# Editing a nanobody against a MarR-type helix-turn-helix protein

The target is an HTH marR-type domain-containing protein from Actinomycetota, or possibly one domain of it: MELTVLFDQLVRFETELWNAVDARLRRDFQLPLARFEPMKAIDEVPSCRVQDIAARLSITIGGTSKLVDRIESAGHCRRVANPRDRRSSLIELTPRGRRLLVEAGRAFDEELATRIGSAVTPRQLAQFTSVLERLRAHSAAVDGPGPLTAAAAGRSDIA

The starting binder is a nanobody (VHH): EVQLVESGGGLVQPGGSLRLSCAASGFTDSYYSMAWFRQAPGKEREGVSGIITGVGATYYADSVKGRFTISSDNAKNTVYLQMNSLRPEDTAVYYCARSEKLRGGRYEDGYYDYWGKGTLVTVSS

The predicted pose of the binder on its target:
């Protein structure tokens, strides 16, 4: 089926792209791509918490907490007290982590330019991006409110 | 109950072969990310190989490329690791791990939600 072939191609390309970028970052910076992504999230999200990173990566809070521990152990981020909620921590990049993110980010962009940008025209890329955005919006609509929202709705509207 | 059970570990001489199996039960998804990790005494757990079942996309750590082959049998809900040309450095407890997301961290164990208890592989003369 044509859609089954499309699905296979998407998974394979994502895997190949991920591996190429990961190999580049590990070679040049000793930085697994799996740690680069959470570092980007920490830099981009104001007052970043583990939950915020987990949501961006679409993985569990426990798995994210382990990733943050590894990044902190490497000296690239730190957990700091959350003045608005003493039960949680904020996550911040260290100066060393910020420099690494900038340098690795350039290599990341270069690899994407090689693997994607050189293979298609800017118009083709814009069209592909638009299609992906539409597919992702449709996927969200098909799923409806998440399990937490559905549970809360079922709980709260009885009275 | 959701479970992952490894088998096939044992004692083997350098240059020998073993085949590890990871049987999954309690899962209903047709496409998922599975990986093998290993932990040698006194070392951190490290990723060995992974597969996205259904489509068969795979990856390997540099230290095992060309010697190890990961595969799956979706009808049996089982993932295999064929280990050839074994070396003493391959001695470790081998764990299989499964993520509910197709996007895996490859070699980063924090991306995996379910873990087996491990099977010991000893490569020694």
């Amino acid at each position: 089926m044509e859609l089954t072939v499309l699905f296979d191609q998407l998974v394979r390309f994502e895997t190949e792209l991920w591996n190429a970028v990961d190999a580049r970052l590990r070679r040049d910076f000793q930085l697994p791509l799996a740690r680069f992504e959470p570092m980007k999230a920490i830099d981009e999200v104001p007052s970043c918490r583990v939950q915020d990173i987990a949501a961006r990566l679409s993985i569990t809070i426990g798995g994210t907490s382990k990733l943050v521990d590894r990044i902190e152990s490497a000296g690239h981020c730190r957990r700091v007290a959350n003045p608005r909620d003493r039960r949680s921590s904020l996550i911040e990049l260290t100066p060393r982590g910020r420099r690494l993110l900038v340098e690795a980010g350039r290599a990341f962009d270069e690899e994407l330019a090689t693997r994607i940008g050189s293979a298609v025209t800017p118009r083709q890329l814009a069209q592909f991006t638009s299609v992906l955005e539409r597919l992702r919006a449709h996927s969200a609509a098909v799923d409806g409110p998440g399990p937490l929202t559905a549970a809360a709705a079922g709980r709260s509207d009885i009275a | 109950e959701v479970q992952l059970v490894e088998s096939g570990g044992g004692l083997v001489q350098p240059g020998g072969s073993l085949r590890l199996s990871c049987a999954a039960s309690g899962f209903t998804d047709s496409y998922y990310s599975m990986a093998w990790f290993r932990q040698a005494p006194g070392k951190e757990r490290e990723g060995v190989s992974g597969i996205i079942t259904g489509v068969g996309a795979t990856y390997y750590a540099d230290s095992v490329k060309g010697r190890f082959t990961i595969s799956s049998d979706n009808a049996k809900n089982t993932v295999y690791l064929q280990m050839n040309s074994l070396r003493p450095e391959d001695t470790a407890v081998y764990y299989c791990a499964r993520s509910e997301k197709l996007r895996g961290g490859r070699y980063e164990d924090g991306y995996y939600d379910y873990w087996g208890k491990g099977t010991l592989v000893t490569v020694s003369s």

The site is mostly helical. One stretch of the target presents Phe7, Val11, Thr15 and Trp18, interspersed with charged residues, to the nanobody's three CDR loops. CDR3 also reaches a nonpolar patch formed by target Ala34, Ile59 and Leu67, near the basic residues Arg35, Lys66 and Arg70. Numbering runs sequentially along each chain and follows no antibody scheme.

None of these binders was made or assayed; structures and outcomes alike are predictions. Each design is built on the working design, the best one so far, and compared with it.

## Design 1: D109W

D109W, in CDR3, is predicted to bind worse and is dropped. Binder Asp109 forms a salt bridge with target Arg70, and with tryptophan there the complex cannot be modelled reliably. Trading a complementary charge for a bulky neutral ring is a plausible cause.

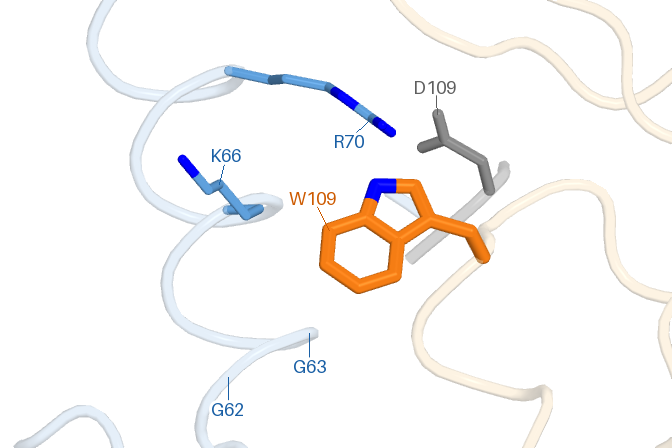
D109W near target Gly63, Lys66 and Arg70, with the old side chain in gray, the new one in orange and target residues in blue. Throughout, dashed lines are the polar contacts of just the one model drawn; the text counts only contacts that most of the models share.

## Design 2: G105P

G105P, in CDR3, is computed to be about neutral, so the starting sequence stays. The glycine only grazes target Trp18 and Ala34. Proline rests against Thr15, Trp18 and Asn19 and makes a backbone hydrogen bond to Trp18, but the added contact brings no clear benefit.

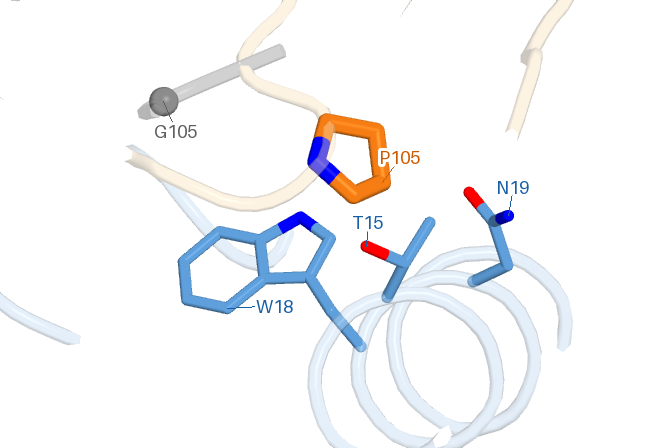
G105P beside target Thr15, Trp18 and Asn19, with the old binder superimposed on the new pose.

## Design 3: Y31E, Y59V and Y111M

Together, Y31E, Y59V and Y111M are inferior by the score and are set aside. Each CDR loses a tyrosine: Tyr31 lies against target Phe7, Tyr59 brushes Asn19, and Tyr111 covers Ala34, Ile59 and Leu67. The edited binder has no dependable placement. Lost aromatic packing may be responsible, though no single edit can be blamed.

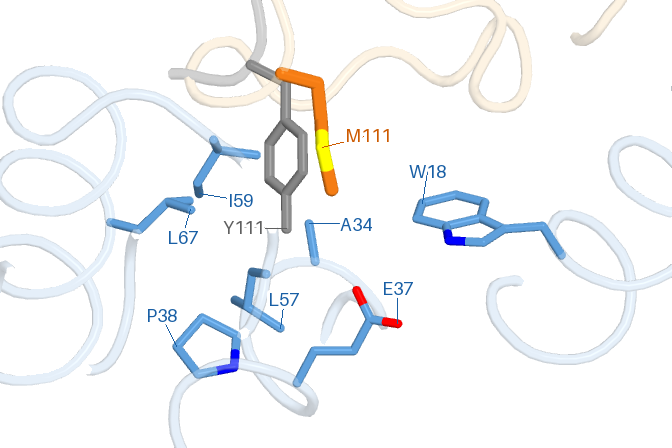
Y111M among target Trp18, Ala34, Leu57, Ile59 and Leu67.

## Design 4: Y31R, G105R and Y111R

The combination of Y31R, G105R and Y111R is computed to be unfavorable, and none is kept. It removes the rings that meet target Phe7 and the nonpolar patch, and puts a long side chain near Trp18. The resulting pose is too uncertain to read, but burying charge against such surfaces would be expected to cost binding energy.

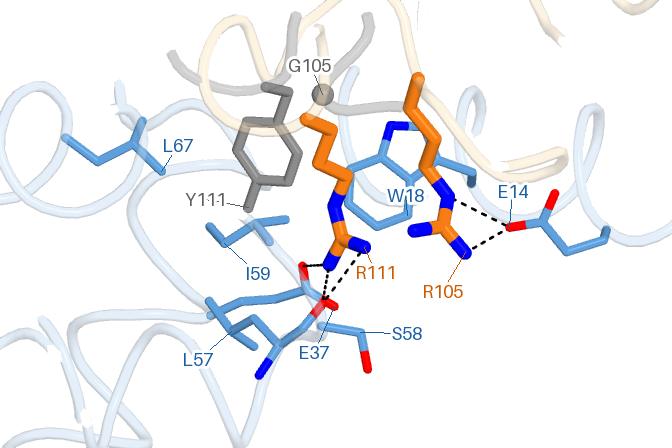
Y111R and G105R with target Glu14, Trp18, Glu37, Ile59 and Leu67.

## Design 5: G105P, Y107W and E108D

With G105P, Y107W and E108D, all in CDR3, the nanobody is predicted to bind better, and this becomes the working design. Pro105 meets target Thr15. Trp107 hydrogen-bonds to target Asn19, whereas the tyrosine only skimmed Asp22 and Arg26. The shorter Asp108 keeps its contacts with target Ala34 and Leu67 and its salt bridge to Arg70, but loses the bridge to Arg35 in this model.

Since proline alone made little difference, the gain probably involves one or both of the other edits, whose shares cannot be separated here.

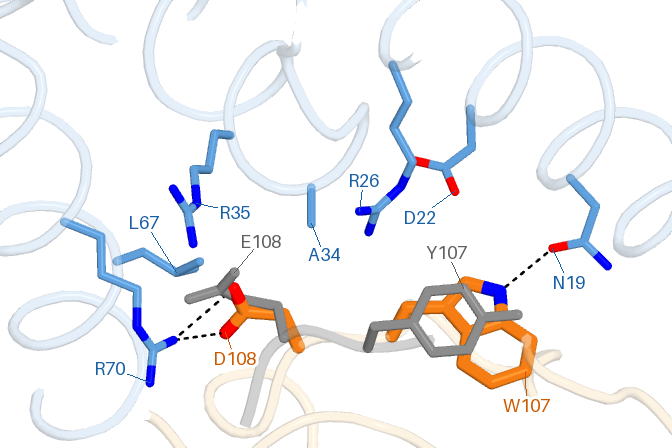
E108D and Y107W with target Asn19, Asp22, Arg26, Arg35 and Arg70.

## Design 6: V55Y

V55Y, in CDR2, is computed to be strongly unfavorable, and valine stays. Val55 nestles against target Asp8, Val11 and Arg12, with a backbone hydrogen bond to Arg12. With tyrosine, no trustworthy pose emerges. The loop probably lies too close to the helix to accommodate a large ring.

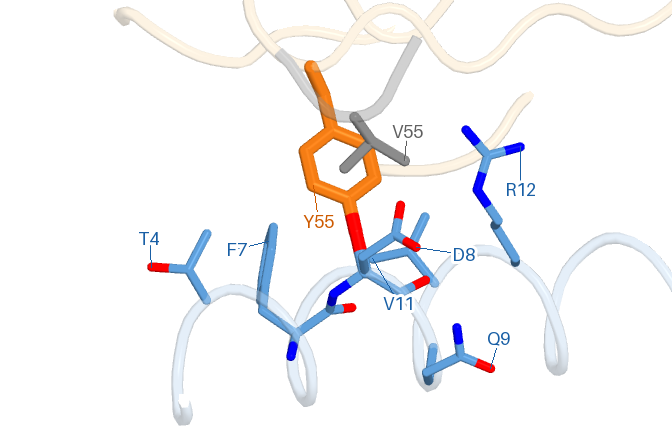
V55Y beside target Phe7, Asp8, Val11 and Arg12.

## Design 7: G110V

G110V, in CDR3, is superior by the score and is carried forward. Glycine hardly reaches target Ile59 and Gly63, while valine sits against Gly63 and Lys66, apparently filling space beside that helix.

Elsewhere, binder Trp107 switches its hydrogen bond from target Asn19 to Asp22. The binder's framework Arg45 is also no longer close to target Lys66, which may relieve some repulsion.

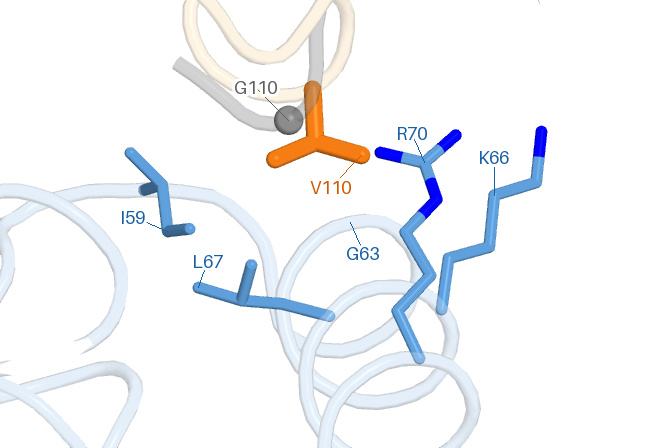
G110V with target Ile59, Gly63, Lys66 and Leu67.

## Design 8: R106Q

The CDR3 edit R106Q gives a design predicted to bind worse, so arginine is retained. Arg106 lies against target Trp18, whereas glutamine makes only glancing contact with Trp18 and Ala34. A long cationic side chain suits an indole ring, and the shorter, neutral amide seems a poor substitute.

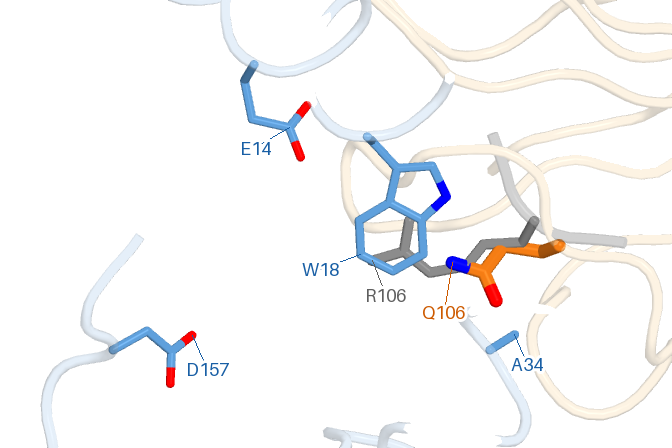
R106Q near target Glu14, Trp18 and Ala34.

## Design 9: D108E

Restoring glutamate with D108E is computed to be unfavorable, and aspartate stays. In the current working design, Asp108 forms salt bridges with both target Arg35 and Arg70. Glutamate keeps these and adds packing against Arg35 and Leu67, but binder Val55 loses its packing with target Asp8, as does binder Pro105 with Trp18. The extra methylene may fit locally at the expense of the wider interface.

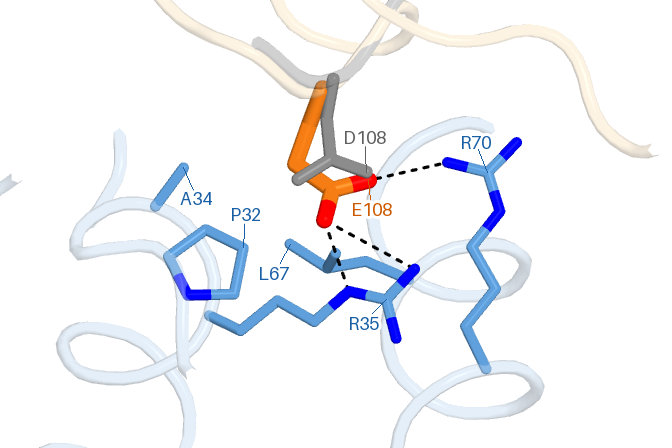
D108E with target Ala34, Arg35, Leu67 and Arg70.

## Design 10: R106F

By the score, R106F is inferior, and it is discarded. Phenylalanine settles on target Thr15 instead of taking over arginine's contact with Trp18, and the pose shifts. Some new contacts appear, but binder Pro105 and Tyr111 lose their hydrogen bonds to target Trp18 and Ala34, respectively. As with glutamine, giving up the arginine–tryptophan pairing seems costly.

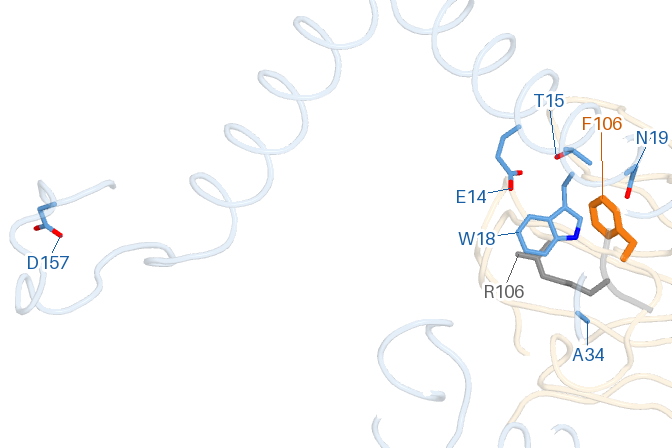
R106F near target Glu14, Thr15, Trp18 and Asn19.

## Design 11: A57D

With A57D in CDR2, the nanobody is predicted to bind far worse, so alanine remains. Ala57 rests on target Thr15. Aspartate instead forms a salt bridge with target Arg12, but also comes near the like-charged Asp8. Binder Val55 and Pro105 lose their backbone hydrogen bonds to the target helix. The new ion pair apparently cannot pay for the repulsion and the disturbed fit.

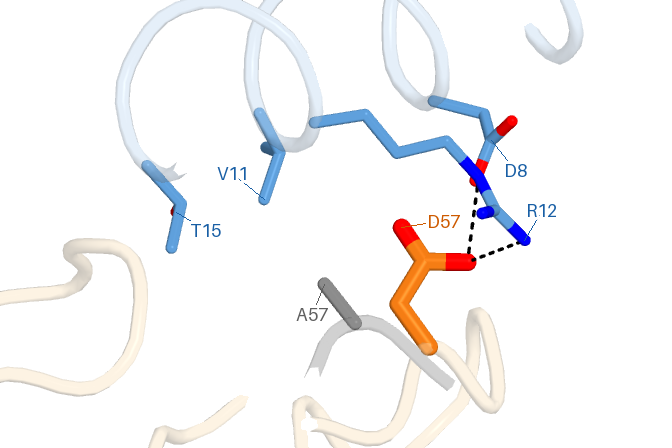
A57D with target Asp8, Val11, Arg12 and Thr15.

## Design 12: P105A

P105A is computed to be favorable and joins the working design. Proline contacts target Thr15, Trp18 and Asn19, with a backbone hydrogen bond to Trp18. Alanine keeps that bond, adds another to Asn19 and touches Asp22, while binder Trp107 gains contact with target Pro32.

Alanine has the backbone NH that proline lacks and is less flexible than glycine, a combination that may help seat the loop.

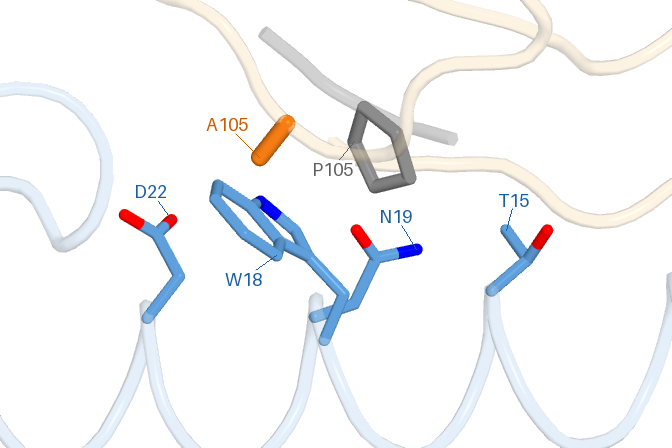
P105A beside target Thr15, Trp18, Asn19 and Asp22.

## Design 13: Y59F

Y59F, in CDR2, is predicted to bind better and is adopted. Tyrosine leans on target Asn19, whereas phenylalanine, lacking the hydroxyl, only brushes it. Binder Ala105 also loses its contact with target Asp22. These contacts do not explain the gain.

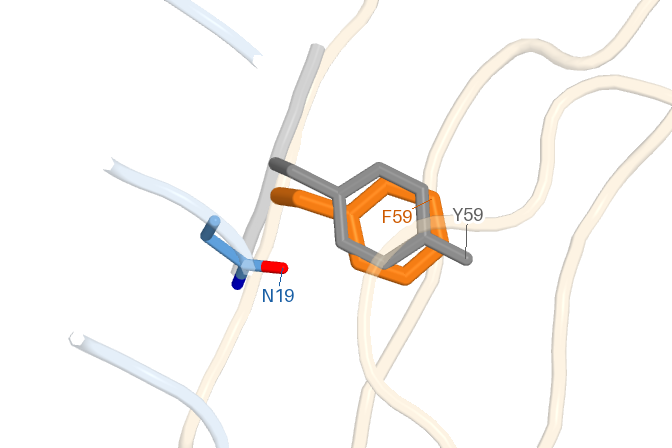
Y59F next to target Asn19.

## Design 14: F59N, K101R and R103M

F59N, K101R and R103M together are far inferior by the score, and all are dropped. Position 59 remains marginal to target Asn19. In CDR3, Arg101 hydrogen-bonds to the backbone of target Ser58, where lysine had simply made contact. Met103 loses arginine's hydrogen bonds to the backbone of target Leu57 and Ser58 and scarcely reaches Glu14.

Binder Asp62, Ala105 and Trp107 also lose polar contacts. Releasing the target loop at position 103 is a reasonable suspect, but that edit is not tried alone.

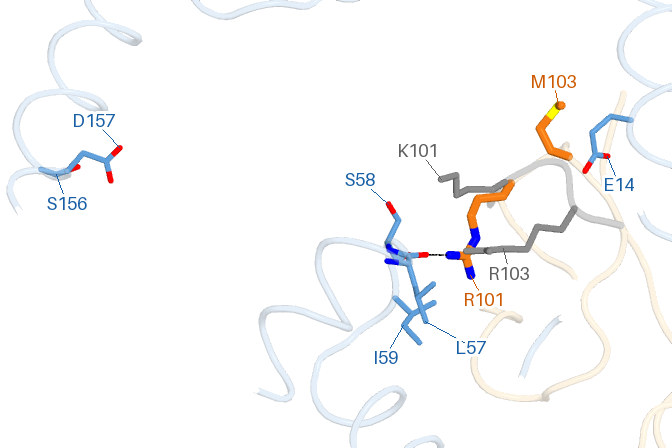
K101R and R103M with target Glu14, Leu57, Ser58 and Ile59.

## Design 15: V110G

The reversion V110G is computed to be highly unfavorable, so valine stays. Val110 now fits against target Gly63, Lys66 and Leu67, and glycine leaves only faint contact in that region. Binder Arg45 again approaches target Lys66, and binder Asp62 loses its salt bridge to target Arg26. Together with design 7, this suggests that the valine supports the interface beyond its immediate neighbors.

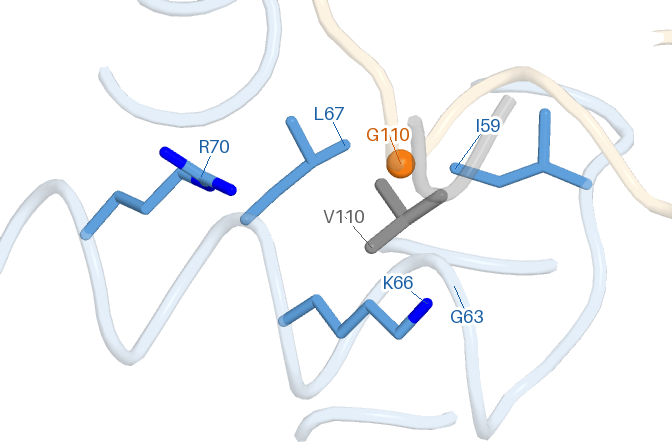
V110G with target Ile59, Gly63, Lys66 and Leu67.

## The final design

The best overall is design 13: EVQLVESGGGLVQPGGSLRLSCAASGFTDSYYSMAWFRQAPGKEREGVSGIITGVGATFYADSVKGRFTISSDNAKNTVYLQMNSLRPEDTAVYYCARSEKLRGARWDDVYYDYWGKGTLVTVSS

It differs from the start by Y59F, G105A, Y107W, E108D and G110V. It is predicted to bind far better than the starting nanobody, and its interface is modelled with confidence.

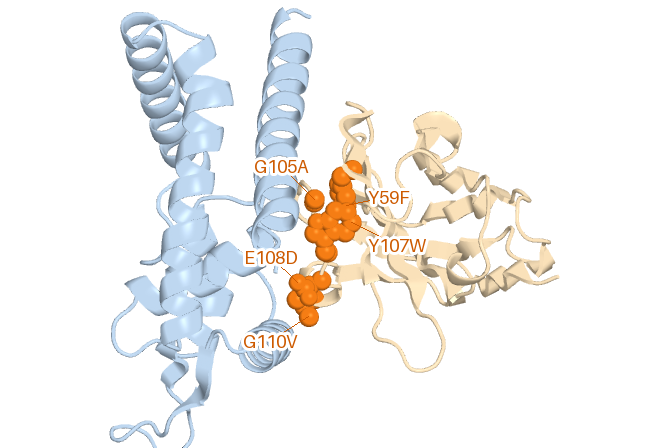
The final complex, with the target in pale blue, the binder in pale orange and side chains that differ from the start as orange spheres.

## What this target wants from a binder

The predictions favor a CDR3 that matches both the target's charges and its nonpolar surfaces. Binder Asp108 and Asp109 meet target Arg70, with Asp108 also reaching Arg35 and preferred over glutamate. Val110 and Tyr111 cover the surface around target Leu67. Ala105 offers backbone hydrogen bonds to the Trp18 helix, and Arg106 lies against that tryptophan. Arg103 holds the target's Leu57–Ser58 backbone and Trp107 engages Asp22, Arg26 and Pro32, though neither contribution is isolated.

In CDR2, the predictions favor small, nonpolar Val55 and Ala57 against the target helix, and phenylalanine over tyrosine at 59. They disfavor a large ring at 55 or 109, an acid at 57, glutamine or phenylalanine at 106, and glycine at 110. An added contact or salt bridge is no guarantee of better predicted binding, particularly when existing contacts are lost to make it.